Tuning a nanobody against a Sinorhizobium/Ensifer nodulation protein

The surface this nanobody covered was a helical face of a nodulation protein from the Sinorhizobium/Ensifer group, where a largely hydrophobic patch was bordered by acidic side chains. All structures and changes in binding described here were computed, with nothing measured at the bench.

Target sequence: MSLVRVGRARLAMALPQCRKQLLSVKSRELDDLFEAYALAAEALERFALEEPQQADLTAEYRDICAGIETEVLQLLGQRDGTVNGA

Starting nanobody (VHH): EVQLVESGGGLVQPGGSLRLSCAASGFGEIVLSMSWVRQAPGKGLEWIGRILVGGTTKYNPSLKSLVTISRDNSKNTLYLQMNSLRAEDTATYYCATLSIDPDFSTYDYWGQGTTVTVSS

Structure prediction before any mutation:
């Protein structure tokens, strides 16, 4: 499965209020964010599970994931003025 | 093959403004964030802020009123706007990226820095 498809799916789980839109949207700009999210989220899971003493890395990647989620919501709002209500 | 080149440094009067640039090229990895970091003479590294792939910024709280980070996606260039400069802002300013491979290895890439001198 491609990184774009993985990131799309992970974001649809993280942002259930936008799930239908995320699963159908076609956008090169969003594809870049989906790819970045897939890698950042996987890295976050590894740091949290494999090395519990890696609190600084876990916090950094949690912040990156949250930032990408915000960027996705902003792009979805730009494409559809009704998406970013929450 | 990855290159980060800072420019725009120089001598500036106290109270002045300066815009630094960082031209990025040669990335084969996914770039998650781009950052500005500075080092005053004889001091450690001080994080200024970062910008994410979609443009979201975060700043060092003690510098937030002084600085603005932006990115020009068409030029793959990172900017640092600095205002109301003081002698204590004299430093070498670096841009840095956090990148990640598909095998989840992370990389920090750094430029060689550009020097800002604020005369008192």
């Amino acid at each position: 499965m491609s990184l774009v498809r993985v990131g799309r799916a992970r974001l649809a789980m993280a942002l259930p209020q936008c799930r239908k839109q995320l699963l159908s949207v076609k956008s090169r700009e969003l594809d870049d964010l989906f790819e970045a999210y897939a890698l950042a989220a996987e890295a976050l899971e590894r740091f949290a599970l494999e090395e519990p003493q890696q609190a600084d890395l876990t916090a950094e990647y949690r912040d990156i994931c949250a930032g990408i989620e915000t960027e996705v919501l902003q792009l979805l709002g730009q494409r559809d003025g009704t998406v970013n209500g929450a | 093959e990855v290159q980060l080149v800072e420019s725009g440094g120089g001598l500036v009067q106290p109270g002045g403004s300066l815009r630094l640039s960082c031209a990025a090229s040669g990335f084969g990895e996914i770039v998650l964030s781009m950052s500005w970091v500075r080092q005053a003479p004889g001091k450690g590294l001080e994080w200024i802020g970062r910008i994410l792939v979609g443009g979201t910024t975060k700043y060092n709280p003690s510098l937030k009123s002084l600085v603005t980070i932006s990115r020009d996606n068409s030029k793959n260039t990172l900017y640092l706007q600095m205002n109301s400069l003081r002698a204590e802002d004299t430093a070498t300013y670096y841009c840095a990226t956090l990148s990640i491979d598909p095998d989840f290895s992370t990389y920090d890439y750094w430029g060689q820095g550009t020097t800002v001198t604020v005369s008192s």

Residue numbers run sequentially along each chain and follow no antibody scheme. At the start, the binder's CDR1 laid Ile30 and Leu32 over the area around target Ala36. CDR2 covered target Leu33, Ile64 and Gly67, hydrogen-bonded to Glu71 and formed salt bridges with Asp63. CDR3 lay against target Leu39, Glu42, Arg46 and Tyr61. Each round made one substitution in the current lead, meaning the best design up to that point.

1. Per the model, changing aspartate 108 to tyrosine in CDR3 probably enhanced recognition of the target. Asp108 had made no lasting contact, whereas Tyr108 hydrogen-bonded to target Glu60. Binder Val53 also picked up target Ile68, and binder Thr106 gained a hydrogen bond to target Tyr61. Replacing a negative charge with a longer hydrogen-bond donor plausibly suited this acidic spot. The variant became the current lead.

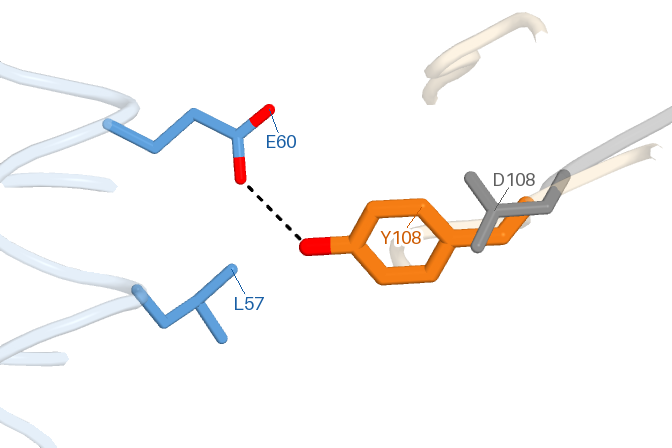
Aspartate 108 (gray) to tyrosine (orange), with target Leu57 and Glu60 in blue. Each close-up shows one of several predicted models, with close polar atoms joined by dashes; the description keeps to bonds found in a majority of the models.

2. The predicted affinity conferred by threonine 106 to tyrosine, also in CDR3, trailed that of the current lead. The small threonine had hydrogen-bonded to target Tyr61, while the ring rested against target Phe47 and Leu57 instead. The new hydrophobic contact apparently did not repay the loss of a well-placed polar one, so Thr106 stayed.

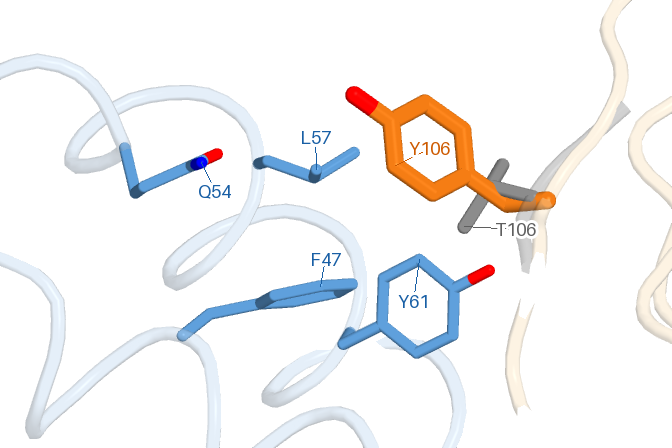
Threonine 106 to tyrosine, with target Phe47, Gln54, Leu57 and Tyr61.

3. Carrying threonine 56 to serine in CDR2, the binder formed a modelled interaction stronger than that of the current lead. Both residues sat against target Glu71 and hydrogen-bonded to it through backbone and side chain, so the contacts did not explain the gain. Shedding the methyl group may have let the hydroxyl settle more comfortably. Ser56 was carried forward.

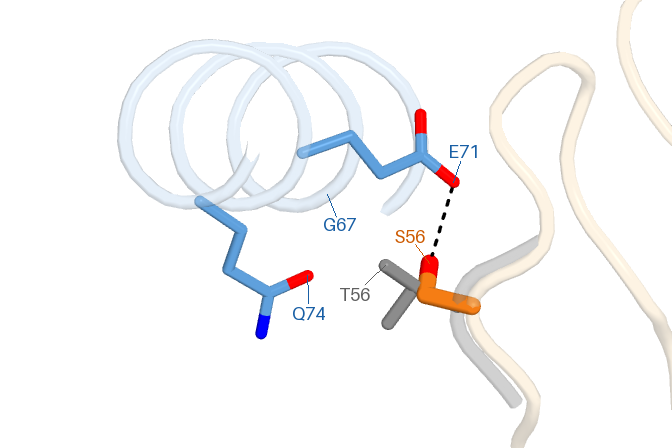
Threonine 56 to serine, beside target Gly67, Glu71 and Gln74.

4. The computed binding call for tyrosine 108 to leucine was a loss. Leucine could not replace the hydrogen bond to target Glu60 and found no stable partner. Elsewhere, binder Ile30 and Phe104 left target Leu39 and binder Val53 left target Leu33, while binder Leu32 and Tyr107 reached target Leu39 and Phe47, respectively. This suggested that a hydrophobic side chain was not enough at position 108. Tyr108 was kept.

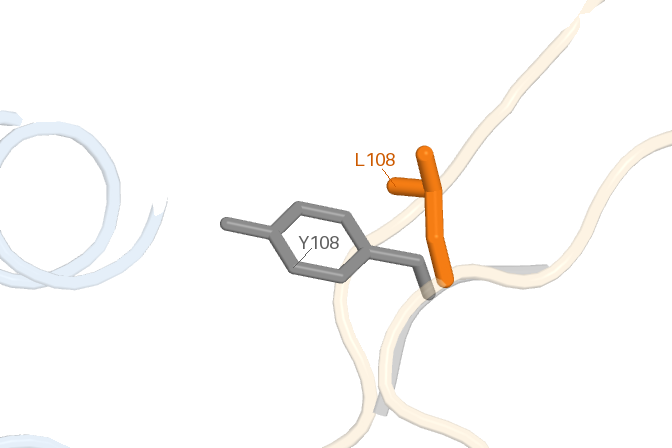
Tyrosine 108 to leucine, with the earlier binder overlaid on the new pose and no target residue near enough to draw.

5. With proline 102 changed to tyrosine in CDR3, predicted affinity for the target increased. Proline had only grazed target Leu39. Tyrosine lay against both Leu3 and Leu39 of the target and hydrogen-bonded to its Glu35. The larger side chain probably helped by covering nonpolar surface beyond proline's reach, although removing proline could also have relaxed the loop. Tyr102 joined the current lead.

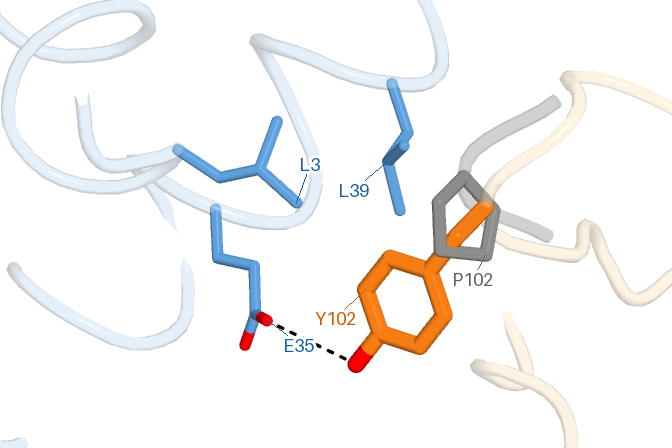
Proline 102 to tyrosine, with target Leu3, Glu35 and Leu39.

6. According to the model, threonine 106 to proline probably impaired recognition. Proline stayed in contact with target Tyr61 and added target Phe47, but it had no donor group and the hydrogen bond to Tyr61 disappeared. As in round 2, trading that bond for nonpolar contact went badly, which pointed to the bond as the useful feature. Thr106 remained.

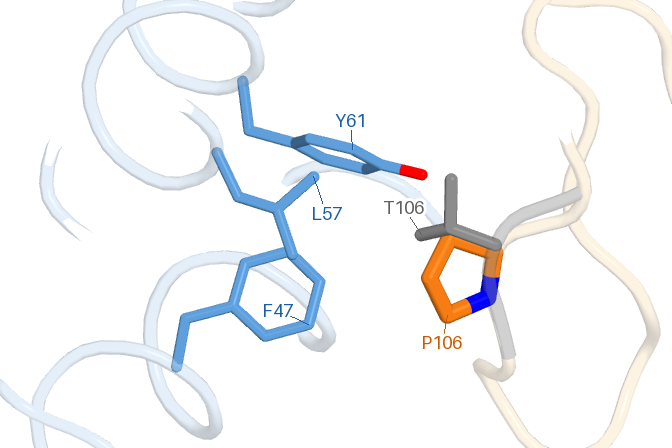
Threonine 106 to proline, near target Phe47, Leu57 and Tyr61.

7. The expected affinity with serine 56 changed to tyrosine fell short of the current lead's. Tyrosine spread over target Gly67, Thr70 and Glu71 and kept the backbone hydrogen bond to Glu71, but lost the side-chain one. Binder Val53 also parted from target Leu33. Tyrosine's hydroxyl probably sat too far from the backbone to do the job that serine's and threonine's had done. Ser56 was retained.

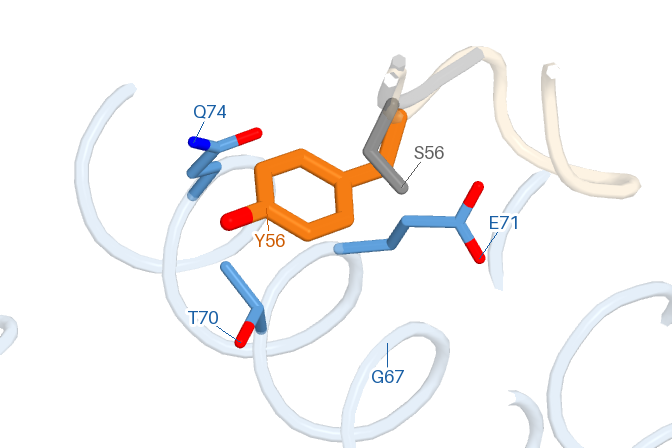
Serine 56 to tyrosine, with target Gly67, Thr70, Glu71 and Gln74.

8. Carrying tyrosine 108 to arginine, the binder formed a predicted interaction that roughly matched that of the current lead. Tyrosine's contact with target Leu57 and hydrogen bond to target Glu60 gave way to a salt bridge with that glutamate. Binder Leu32 gained target Ala40, and target Ile64 met binder Ser33 while losing binder Leu98. Taken with aspartate and leucine, this implied that position 108 needed a partner for Glu60, either neutral or positive. With no clear gain, Tyr108 stayed.

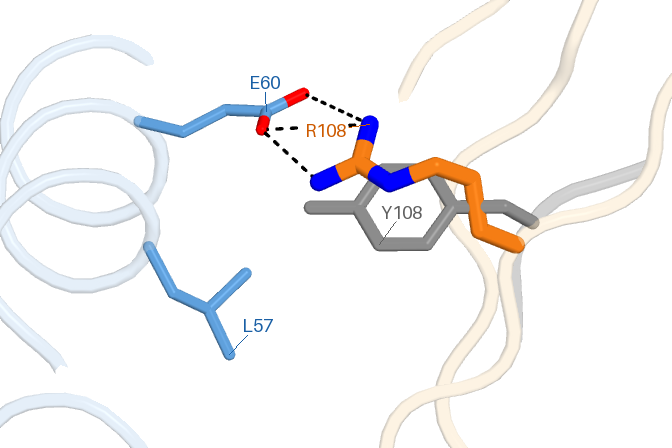
Tyrosine 108 to arginine, alongside target Leu57 and Glu60.

9. The modelled binding call for valine 53 to methionine in CDR2 was essentially no change. Both side chains touched target Leu33 and Ala36, but methionine exchanged target Ile68 for Asp32. Binder Thr106 also reached target Leu57. The site seemed to accept either hydrophobic shape, with no reward for extra length, and the lead kept Val53.

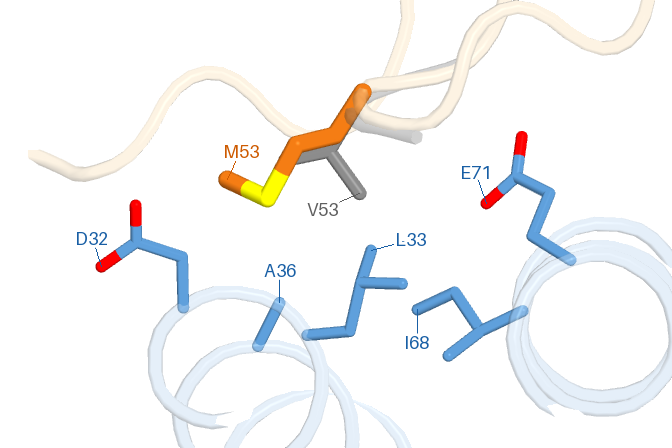
Valine 53 to methionine, among target Asp32, Leu33, Ala36, Ile68 and Glu71.

10. For the isoleucine 30 to proline variant in CDR1, computed affinity decreased. Either residue contacted target Leu39, so the direct contact offered no explanation. Nearby, however, binder Leu32 lost target Tyr61 and gained target Ala40. Proline's constrained backbone may have reshaped the loop and drawn that neighbour off the aromatic ring. Ile30 was left in place.

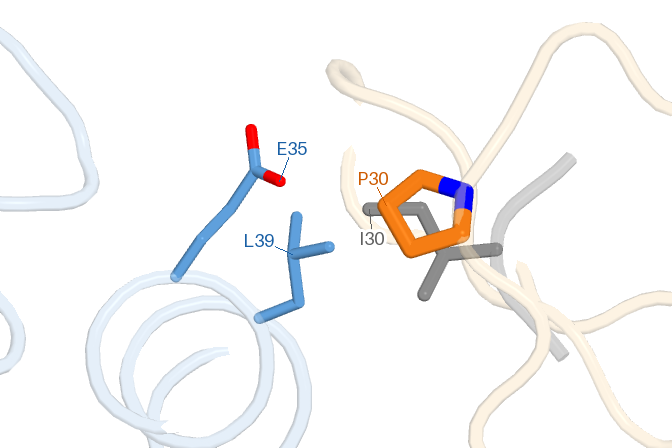
Isoleucine 30 to proline, with target Glu35 and Leu39.

11. Per the model, leucine 32 to isoleucine in CDR1 probably weakened recognition of the target. Isoleucine held on to target Ala36 and Ile64 but missed Tyr61. Binder Ile100 also shifted from target Tyr61 to Ala40 and Ala43, while binder Leu98 lost target Glu60 and binder Tyr102 lost target Leu39. Moving the branch point closer to the backbone appeared to unsettle the fit that CDR1 and CDR3 shared around Tyr61. Leu32 stayed.

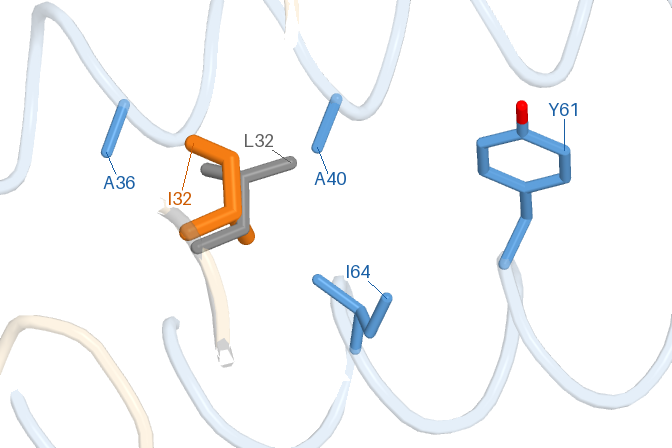
Leucine 32 to isoleucine, with target Ala36, Ala40, Tyr61 and Ile64.

12. The predicted affinity conferred by leucine 98 to methionine in CDR3 about equalled that of the current lead. Methionine touched target Glu60, Tyr61 and Ile64 just as leucine had, and binder Tyr108 added close contact with Glu60. A flexible hydrophobic side chain of similar volume seemed able to fill the same space. The substitution was not carried forward.

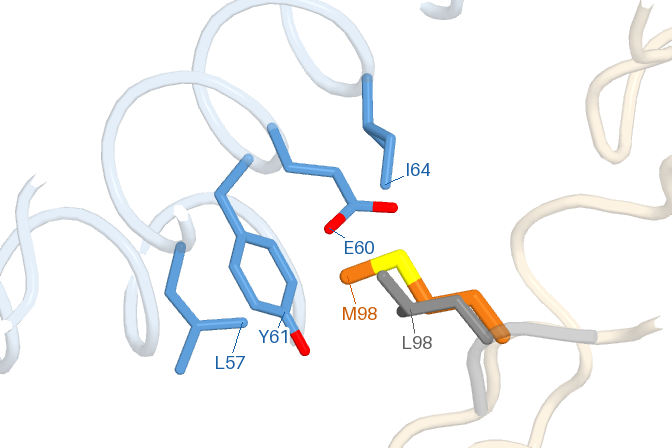
Leucine 98 to methionine, near target Leu57, Glu60, Tyr61 and Ile64.

13. With isoleucine 100 changed to tyrosine in CDR3, the binder formed a modelled interaction weaker than the current lead's. The ring kept target Leu39 but left Tyr61 for Glu42 and Ala43. Binder Tyr102 lost its hydrogen bond to target Glu35, and binder Val53 and Leu98 lost target Ile68 and Ile64, respectively. New contacts from binder Leu32 to target Ala40 and binder Ser33 to target Ile64 did not compensate. The ring probably fitted this site poorly enough to disturb its neighbours, and Ile100 was kept.

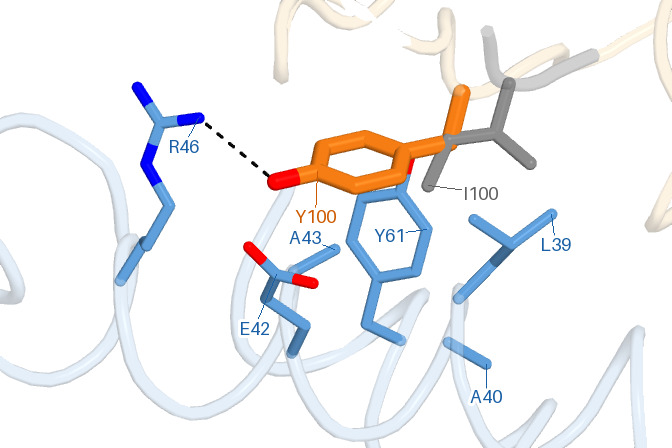
Isoleucine 100 to tyrosine, with target Leu39, Ala40, Glu42, Ala43, Arg46 and Tyr61.

14. The computed binding call for isoleucine 100 to leucine was a large loss. Leucine preserved the contacts with target Leu39 and Tyr61 and even added Ala43, so the contacts could not account for the drop. Since leucine is the same size as isoleucine, bulk alone could not explain this position either. One reading was that it depended on isoleucine's particular beta-branched shape, which both replacements lacked. Ile100 again stayed.

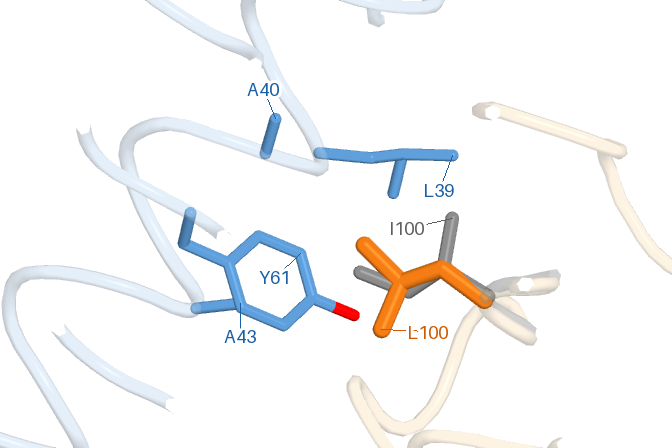
Isoleucine 100 to leucine, beside target Leu39, Ala40, Ala43 and Tyr61.

15. In the tyrosine 102 to histidine variant, predicted affinity was more or less maintained. Histidine still leaned on target Leu3 but gave up the contact with Leu39 and the hydrogen bond to Glu35. That hydrogen bond therefore looked dispensable, and the gain in round 5 more likely came from a ring reaching Leu3, from removing proline, or from both. The lead retained Tyr102.

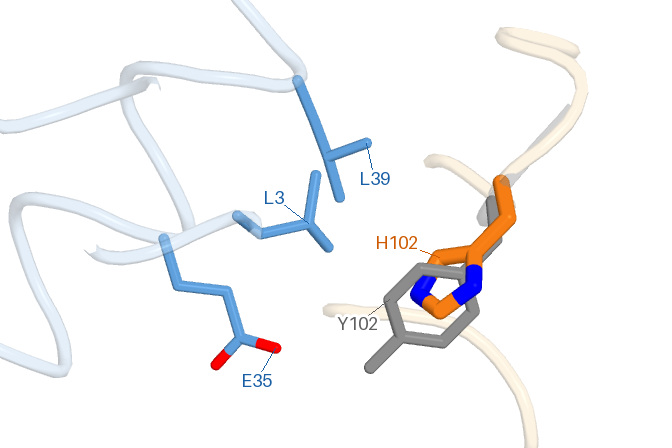
Tyrosine 102 to histidine, with target Leu3, Glu35 and Leu39.

16. The model indicated that serine 99 to isoleucine in CDR3 probably impaired recognition. Serine had only brushed target Tyr61, and isoleucine made no persistent contact. The larger change was at binder Tyr108, which lost both target Leu57 and its hydrogen bond to target Glu60. The bulkier residue may have altered the loop's shape and pulled Tyr108 away. Ser99 was kept.

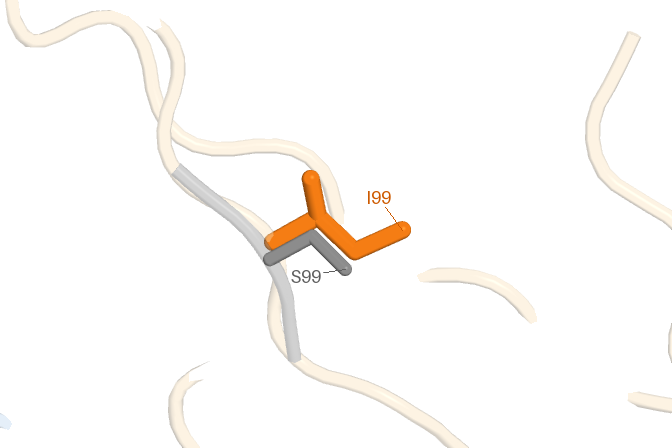
Serine 99 to isoleucine, with no target residue close enough to be shown.

The best design overall was the lead established in round 5, combining aspartate 108 to tyrosine, threonine 56 to serine and proline 102 to tyrosine. Its predicted binding was far better than that of the starting nanobody, and its interface was modelled with confidence.

Final sequence: EVQLVESGGGLVQPGGSLRLSCAASGFGEIVLSMSWVRQAPGKGLEWIGRILVGGSTKYNPSLKSLVTISRDNSKNTLYLQMNSLRAEDTATYYCATLSIDYDFSTYYYWGQGTTVTVSS

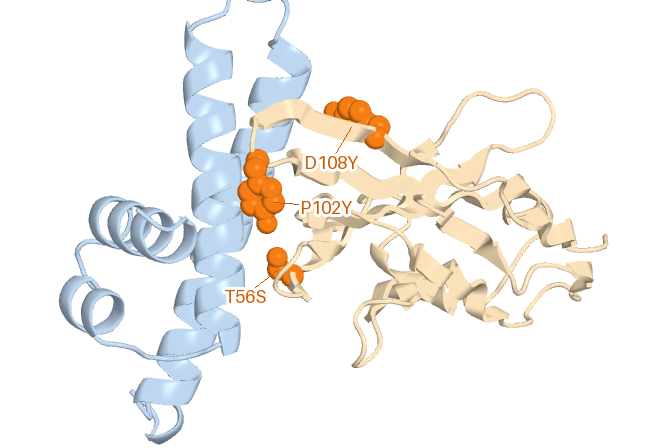
The whole final complex, with the target in pale blue, the binder in pale orange and the binder's Ser56, Tyr102 and Tyr108 side chains as orange spheres.

What the predictions favored for this target was a closely fitted hydrophobic centre. Binder Leu32, Leu98 and Ile100 gathered around target Tyr61, with binder Thr106 hydrogen-bonding to it. Binder Ile30 and Phe104 covered target Leu39, and binder Leu52 and Val53 extended the patch to target Gly67 and Ile68. Positions 53 and 98 tolerated methionine, but 32 preferred leucine and 100 strongly preferred isoleucine, each over its own isomer.

Around that centre, the predictions favored partners for the target's acidic residues: a small hydroxyl side chain at binder position 56 for Glu71, and tyrosine or arginine at 108 for Glu60. An aromatic ring at 102, either tyrosine or histidine, reached target Leu3. Binder Arg50 and Lys58 paired with target Asp63, and the backbones of binder Gly54 and Gly55 bonded to target Glu71, although no round tested those positions. The substitutions to avoid were those that gave up side-chain hydrogen bonds at 56, 106 or 108, changed the shape at 32 or 100, or risked shifting a loop, as proline at 30 and isoleucine at 99 appeared to do.